# Side-chain preferences of a minibinder against a Streptomyces nucleotidyltransferase domain

The site on this target posed a problem of mixed chemistry. A helix displayed leucine and phenylalanine side chains among small hydroxyl-bearing residues, with charged groups and flexible loops close by. A binder had to cover the nonpolar surface while accommodating the polar groups around it.

The target was a nucleotidyltransferase domain-containing protein from Streptomyces, possibly a single domain of it, with this sequence: MKRERATTLLNDMLDRLEKGAWPLDLVDKILVFGSYARGALNPSDVDLVVEHRRDDRLTSEFLHALSYGRDPSASMKRALKGNSSGLQIHFGERKTLEAEGFELTPLWNRGEPIGAARARLAAARARGAPG

The starting design was a helical minibinder of 73 residues: MEENVRKFVEEKGRIIISNLKKYLEKNPGEASKYGDRYDELVYLLENNIEKLAELLLKHGVITEEDLEERRRQ

A model of the two together, with the target as the first chain:
Amino acid sequence: MKRERATTLLNDMLDRLEKGAWPLDLVDKILVFGSYARGALNPSDVDLVVEHRRDDRLTSEFLHALSYGRDPSASMKRALKGNSSGLQIHFGERKTLEAEGFELTPLWNRGEPIGAARARLAAARARGAPG
Amino acid sequence: MEENVRKFVEEKGRIIISNLKKYLEKNPGEASKYGDRYDELVYLLENNIEKLAELLLKHGVITEEDLEERRRQ
Repeated sequence: MKRERATTLLNDMLDRLEKGAWPLDLVDKILVFGSYARGALNPSDVDLVVEHRRDDRLTSEFLHALSYGRDPSASMKRALKGNSSGLQIHFGERKTLEAEGFELTPLWNRGEPIGAARARLAAARARGAPG
Repeated sequence: MEENVRKFVEEKGRIIISNLKKYLEKNPGEASKYGDRYDELVYLLENNIEKLAELLLKHGVITEEDLEERRRQ
């Protein structure tokens, strides 16, 4: 996809995060890595690390999905991605990715306004290297 | 606990444990988040089936209607 499209997907996700409907009210941290984070003009997707809390409702959906052999993280993934497959969501992988040499760029932390994350995206410049 | 209810809870527990193991094998980064859940489910299945039933009821995986239906069989 074009970088402009990838940035649009991220801002759409931030809009949903700002509304804070369950389960997005459980999200504590979002970091970006991969070709988009390195400034690629045509990233194939946007790689995100998402750290979130759990509540009883999320746990119930997790266990219920497992009892039917379904993806137990589907509700959180769907809420983050919306109607697009352009966002690649990673849970619980921060330390592994850092150990493998990936550079993780903070996008948003709970406690800061969403506008800070939008400003980070607006300041993120393309590096002229296709991804 | 009646035998038919026990068998039902055991089967549900085995399905969840099997699918969680497969999930963690495909998603090794999730082990820090869900490894404790896997261990808890295995422990309850092996050592405290009544507590496993309570956990599954709490989370809506099984219902009191499910259990009553099995008691009648």

All structures were computational models of the target with its binder, and every binding outcome was a prediction drawn from them, not a measurement. Each variant carried one mutation and was compared with the reference, meaning the best design up to that point.

## The central helix contact and its flanks

The first variant, Ile16Lys, altered a residue in the binder's first helix that rested against target Leu66 and Ser67. The mutation was predicted to diminish binding severely. No reliable binding arrangement emerged, so no contacts could be assigned to the lysine. A plausible explanation was that a charged group had been placed where nonpolar surfaces met, with no acidic partner to offset its loss of water.

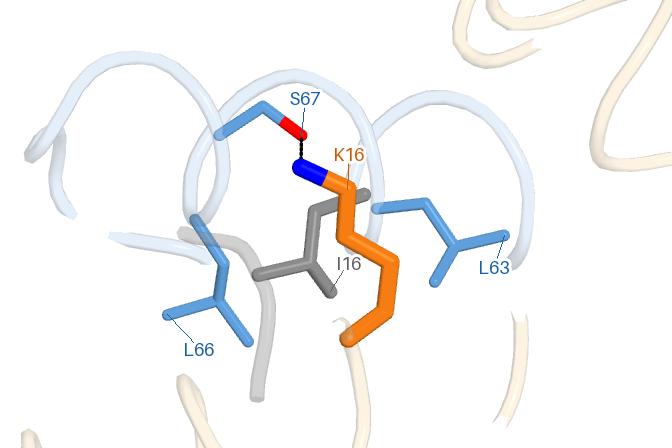
Binder Ile16Lys near target Leu63, Leu66 and Ser67, with the old side chain in gray, the new one in orange and target residues in blue. Each close-up shows one of several predicted models, with close polar atoms joined by dashes; the text counts only contacts that most of the models share.

Lys58Met, in the binder's third helix, replaced a side chain that only grazed target Asp56 and Ser60. Predicted binding was essentially unchanged, and the starting design remained the reference. The methionine made no lasting contact with the target. Elsewhere, binder Gly29 gained a backbone hydrogen bond with target Gly92, while the backbone of binder His59 lost one to target Ser60. Position 58 seemed too peripheral for its charge to matter much.

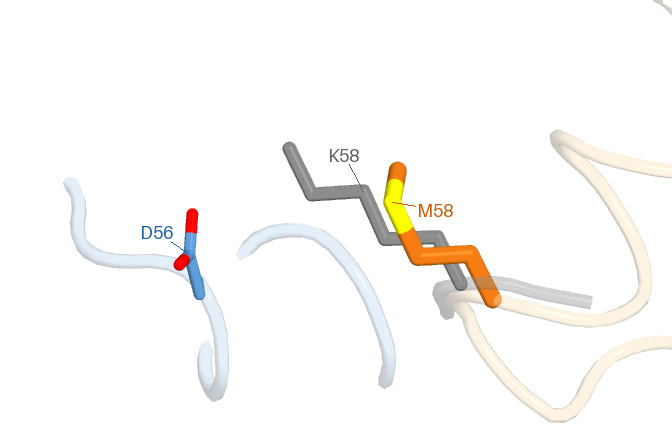
Binder Lys58Met beside target Asp56.

In the binder's second helix, Leu41Arg replaced a leucine that made only glancing contact with target Leu63. This change was expected to hurt binding and was not kept. The arginine found no steady partner. Binder Glu30 gained a salt bridge with target Arg54, but binder Lys33 lost its hydrogen bonds to target His52 and Arg54, and binder Tyr34 came away from target Phe62. These distant changes suggested that the leucine helped position the second helix, perhaps through packing within the binder.

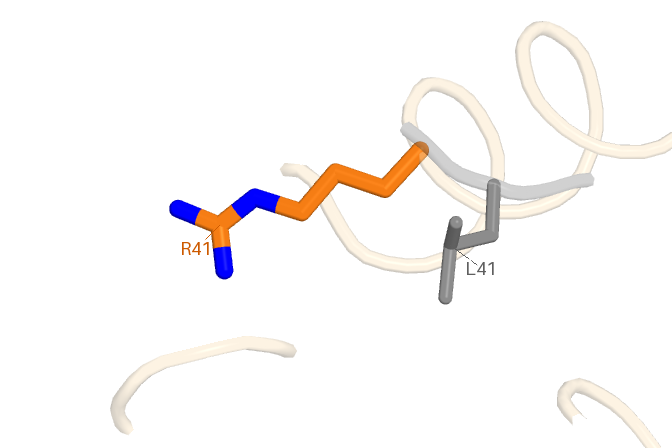
Binder Leu41Arg, with the old binder superimposed on the new pose and no target residue near enough to be drawn.

Ile16Ala shortened the binder side chain that lay against target Leu66 and Ser67. A large loss of binding was predicted, and the variant was discarded. As with lysine, the complex could not be modeled with confidence. Because alanine introduced no charge, the two results together implied that this position needed nonpolar bulk.

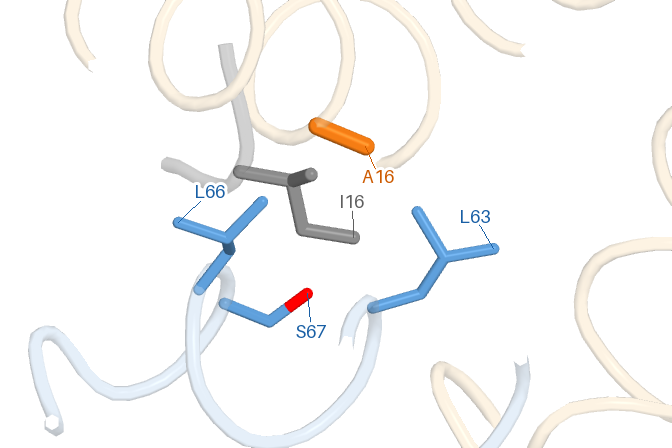
Binder Ile16Ala with target Leu63, Leu66 and Ser67.

## The surface around target Phe62

One helical turn further along the binder, Leu20Phe changed a residue that contacted target Phe62 and Leu66. The mutation was predicted to boost binding, and this variant became the reference. The phenylalanine kept the same partners, so the gain probably came from a broad ring covering this nonpolar patch more fully. Binder Arg37 also came close to target Arg54, a pairing of like charges that did not cancel the predicted benefit.

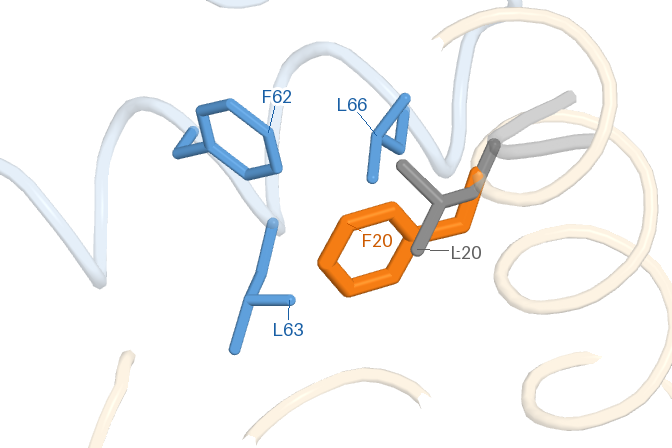
Binder Leu20Phe with target Phe62, Leu63 and Leu66.

In that reference, Tyr34 of the binder's second helix lay against target Arg54 and Phe62. The next variant, Tyr34Trp, was expected to help binding and took over as the reference, which now carried Leu20Phe + Tyr34Trp. The tryptophan retained those contacts and also reached target Leu58 and Thr59. Its larger ring system apparently spanned the space between the arginine's loop and the target helix, offering a flat face suited to both arginine and nonpolar neighbors.

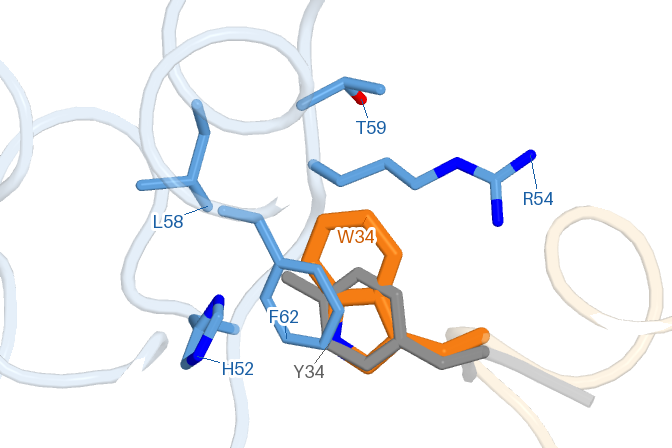
Binder Tyr34Trp among target His52, Arg54, Leu58, Thr59 and Phe62.

Tyr23His placed a smaller, more polar ring where the binder's first helix met target Phe62 and Pro72. It was predicted to make little difference, so the tyrosine stayed. The histidine touched the same residues, and the hydrogen bond from binder Lys33 to target His52 shifted to that residue's backbone. The tyrosine hydroxyl therefore appeared dispensable.

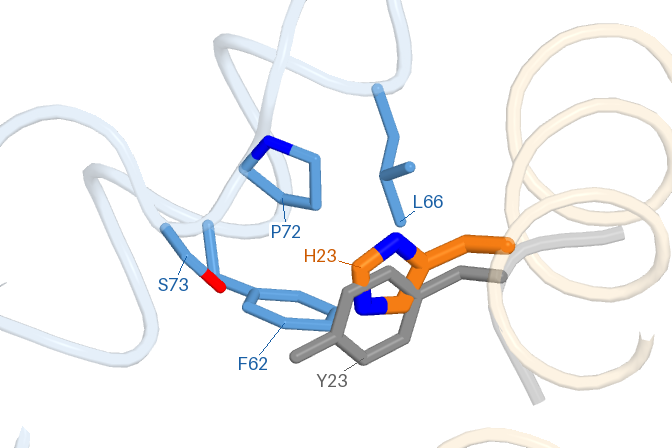
Binder Tyr23His near target Phe62, Leu66, Pro72 and Ser73.

## The first and second binder helices

Ile16Leu exchanged the binder's isoleucine, still set against target Leu66 and Ser67, for its isomer. Binding was expected to be about the same, and the reference was retained. The leucine preserved those contacts and added target Leu63, while neighboring binder Ile15 lost touch with target Ser67. Alongside the lysine and alanine variants, this suggested that size and hydrophobicity mattered more here than the exact branching.

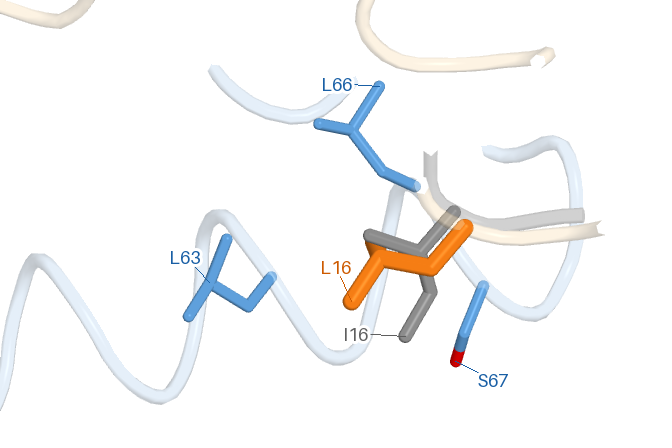
Binder Ile16Leu with target Leu63, Leu66 and Ser67.

Near the start of the binder's second helix, Glu30Pro replaced a glutamate that leaned on target Phe91. The substitution was predicted to diminish binding and was dropped. The proline had no persistent target contact, and binder Lys33 lost its hydrogen bond to target His52. The short, cyclic side chain probably could not reach the phenylalanine as the glutamate had, although its backbone constraint might also have shifted this end of the helix.

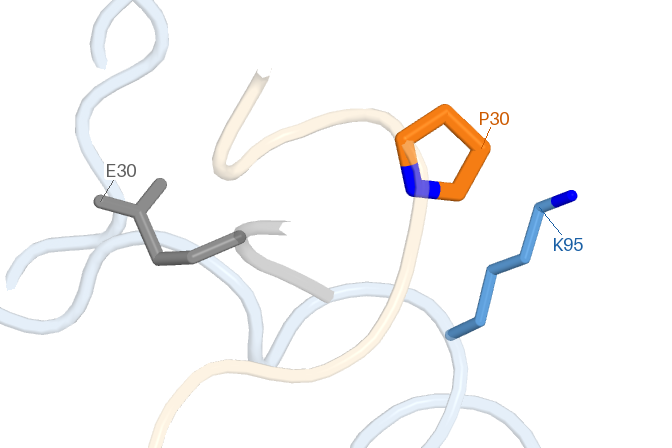
Binder Glu30Pro near target Lys95, with the old binder superimposed on the new pose.

Phe20Val put a small, branched side chain in place of the binder ring covering target Phe62 and Leu66. The change was expected to hurt, so the phenylalanine was kept. Valine still touched both residues, meaning that the identity of the partners did not explain the difference. With both valine and leucine ranking below phenylalanine, the likely cause was less complete coverage of the patch.

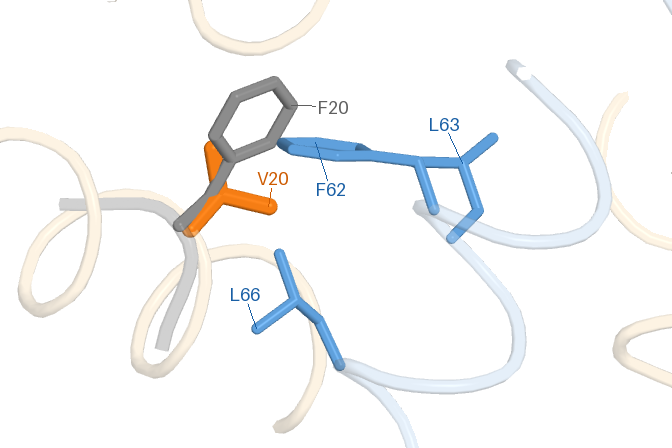
Binder Phe20Val with target Phe62, Leu63 and Leu66.

Gly29Tyr added a large side chain at the start of the binder's second helix, where the glycine just brushed target Gly92. No appreciable change in binding was predicted, and the mutation was not adopted. The tyrosine reached new surface at target Thr96, Leu97 and Glu100, while binder Lys33 lost its hydrogen bond to target His52. The gain and loss may have offset each other, or contact at this exposed edge may have been worth little.

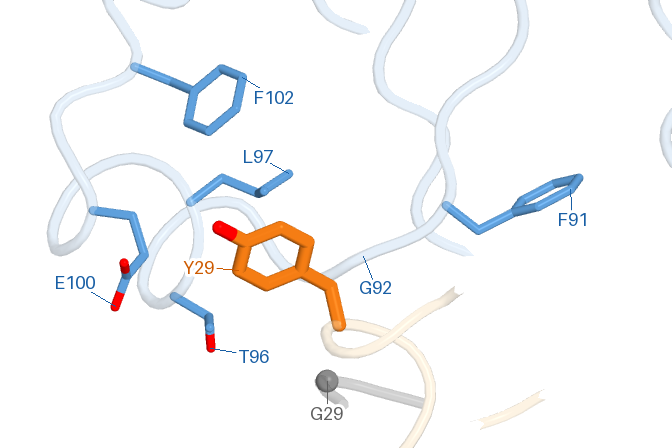
Binder Gly29Tyr near target Phe91, Gly92, Thr96, Leu97, Glu100 and Phe102.

## The region around target Arg54 and Thr59

Trp34Phe reduced the size of the binder ring that touched target Arg54, Leu58, Thr59 and Phe62. This was predicted to diminish binding sharply, and the tryptophan remained. The phenylalanine reached only target Arg54 and Phe62. Binder Lys33 also lost its hydrogen bond and packing with target His52, and binder Asp36 lost a salt bridge with target Arg54. Since tryptophan outranked both smaller rings, aromatic character alone seemed insufficient. Its extra reach probably also steadied the neighboring polar contacts.

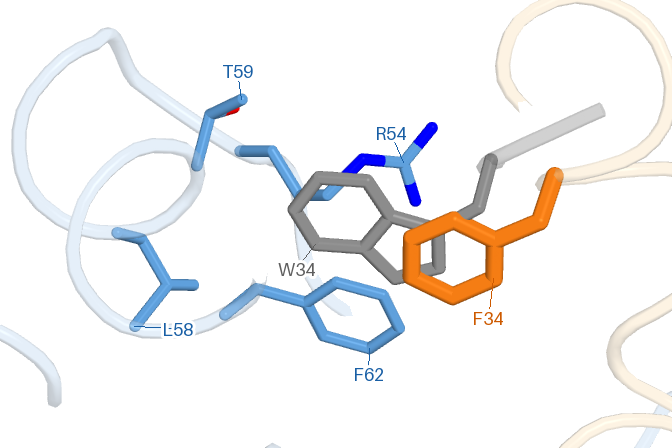
Binder Trp34Phe with target Arg54, Leu58, Thr59 and Phe62.

Binder Arg37 rested on target Thr59, with its positive charge near target Arg54. Arg37Lys was expected neither to help nor to hurt, leaving the reference in place. The lysine reproduced both the packing and the proximity of like charges, and the backbone of binder His59 regained its hydrogen bond to target Ser60. Because the charge was conserved, this variant could not show whether the repulsion carried a cost.

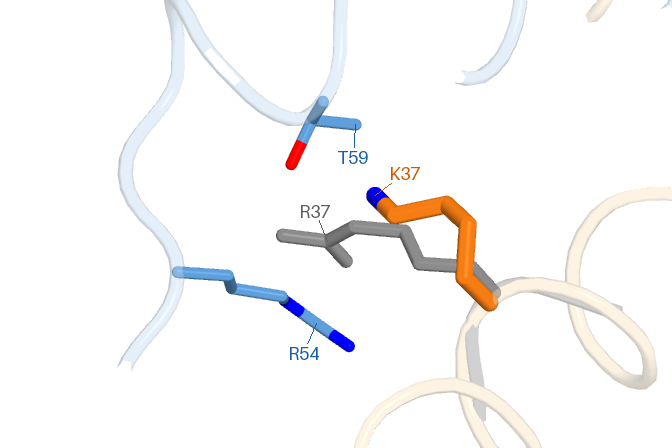
Binder Arg37Lys beside target Arg54 and Thr59.

His59Lys altered a residue in the binder's third helix that lay against target Thr59, Ser60 and Leu63 and formed a hydrogen bond to the serine. A steep drop in binding was predicted, and the histidine was retained. The lysine formed a salt bridge with target Asp56 and still touched Leu63, but gave up Thr59 and Ser60. Binder Trp34 also lost contact with target Leu58, and binder Arg37 moved away from target Arg54. An exposed ion pair seemed a poor substitute for a compact ring that could pack and hydrogen-bond at once.

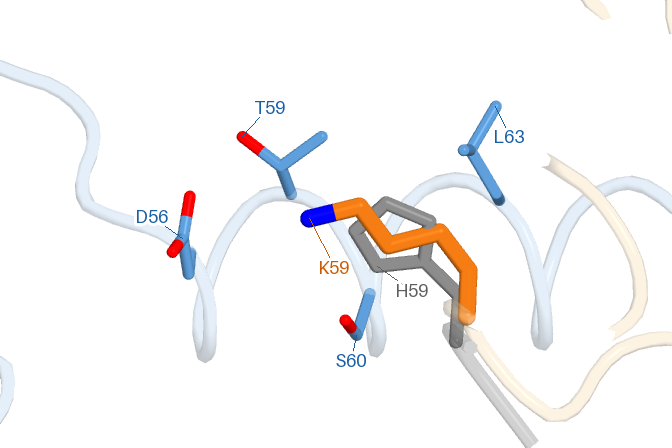
Binder His59Lys with target Asp56, Thr59, Ser60 and Leu63.

## The edge near target Tyr68 and Pro72

Tyr23Trp enlarged the binder ring lying against target Phe62 and Pro72. Predicted binding stayed level, and the mutation was not carried forward. The tryptophan had the same partners, while binder Lys33 gained a hydrogen bond to the backbone of target His52. Histidine, tyrosine and tryptophan all performed similarly here, which suggested an open edge where extra ring area buried little more of the target.

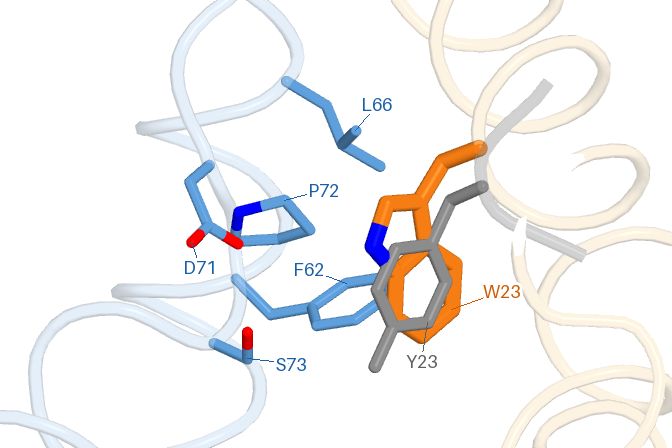
Binder Tyr23Trp near target Phe62, Leu66, Asp71, Pro72 and Ser73.

Lys12Arg, in the binder's first helix, replaced a lysine in faint contact with target Tyr68. It was expected to leave binding much as it was, and the reference did not change. The arginine formed a hydrogen bond to target Ser67. At the rim of the interface, that bond probably offered little advantage over hydrogen bonding with water.

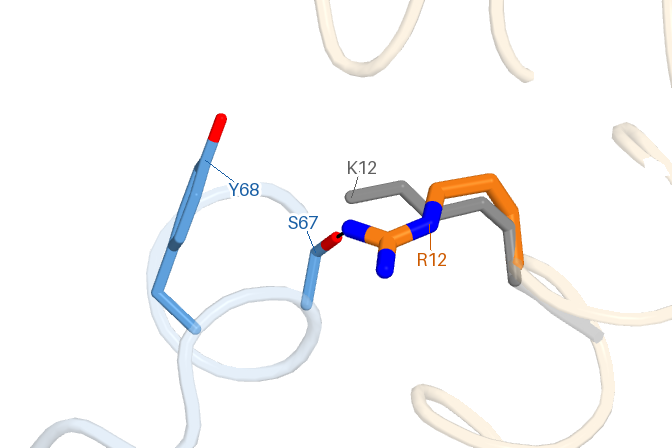
Binder Lys12Arg beside target Ser67 and Tyr68.

## Preferences of the site

The best design overall carried Leu20Phe + Tyr34Trp. It was predicted to bind far better than the starting design, and its interface was modeled with confidence.

Its sequence was: MEENVRKFVEEKGRIIISNFKKYLEKNPGEASKWGDRYDELVYLLENNIEKLAELLLKHGVITEEDLEERRRQ

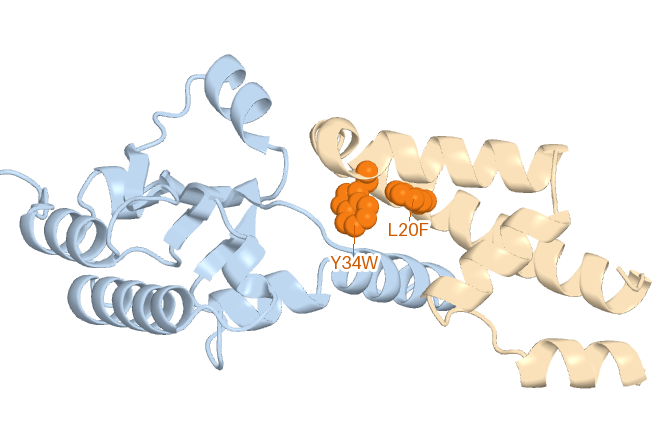
The final complex, with the target in pale blue, the binder in pale orange and the side chains that differ from the start as orange spheres.

The predictions favored close nonpolar coverage of the target helix bearing Phe62 and Leu66. On the binder, this meant isoleucine or leucine at position 16, phenylalanine at 20 and tryptophan at 34, where the ring bridged target Arg54 and the helix. They also favored keeping histidine at 59 against target Thr59, Ser60 and Leu63, glutamate at 30 against target Phe91, and leucine at 41 as a likely structural support.

Binder position 23 accepted rings of different sizes, and positions 12, 29, 37 and 58 tolerated the substitutions tried without a predicted gain. The models argued against smaller side chains at 16, 20 or 34, positively charged replacements at 16, 41 or 59, and proline at 30. Overall, they favored filling the central patch over adding hydrogen bonds or salt bridges at its rim.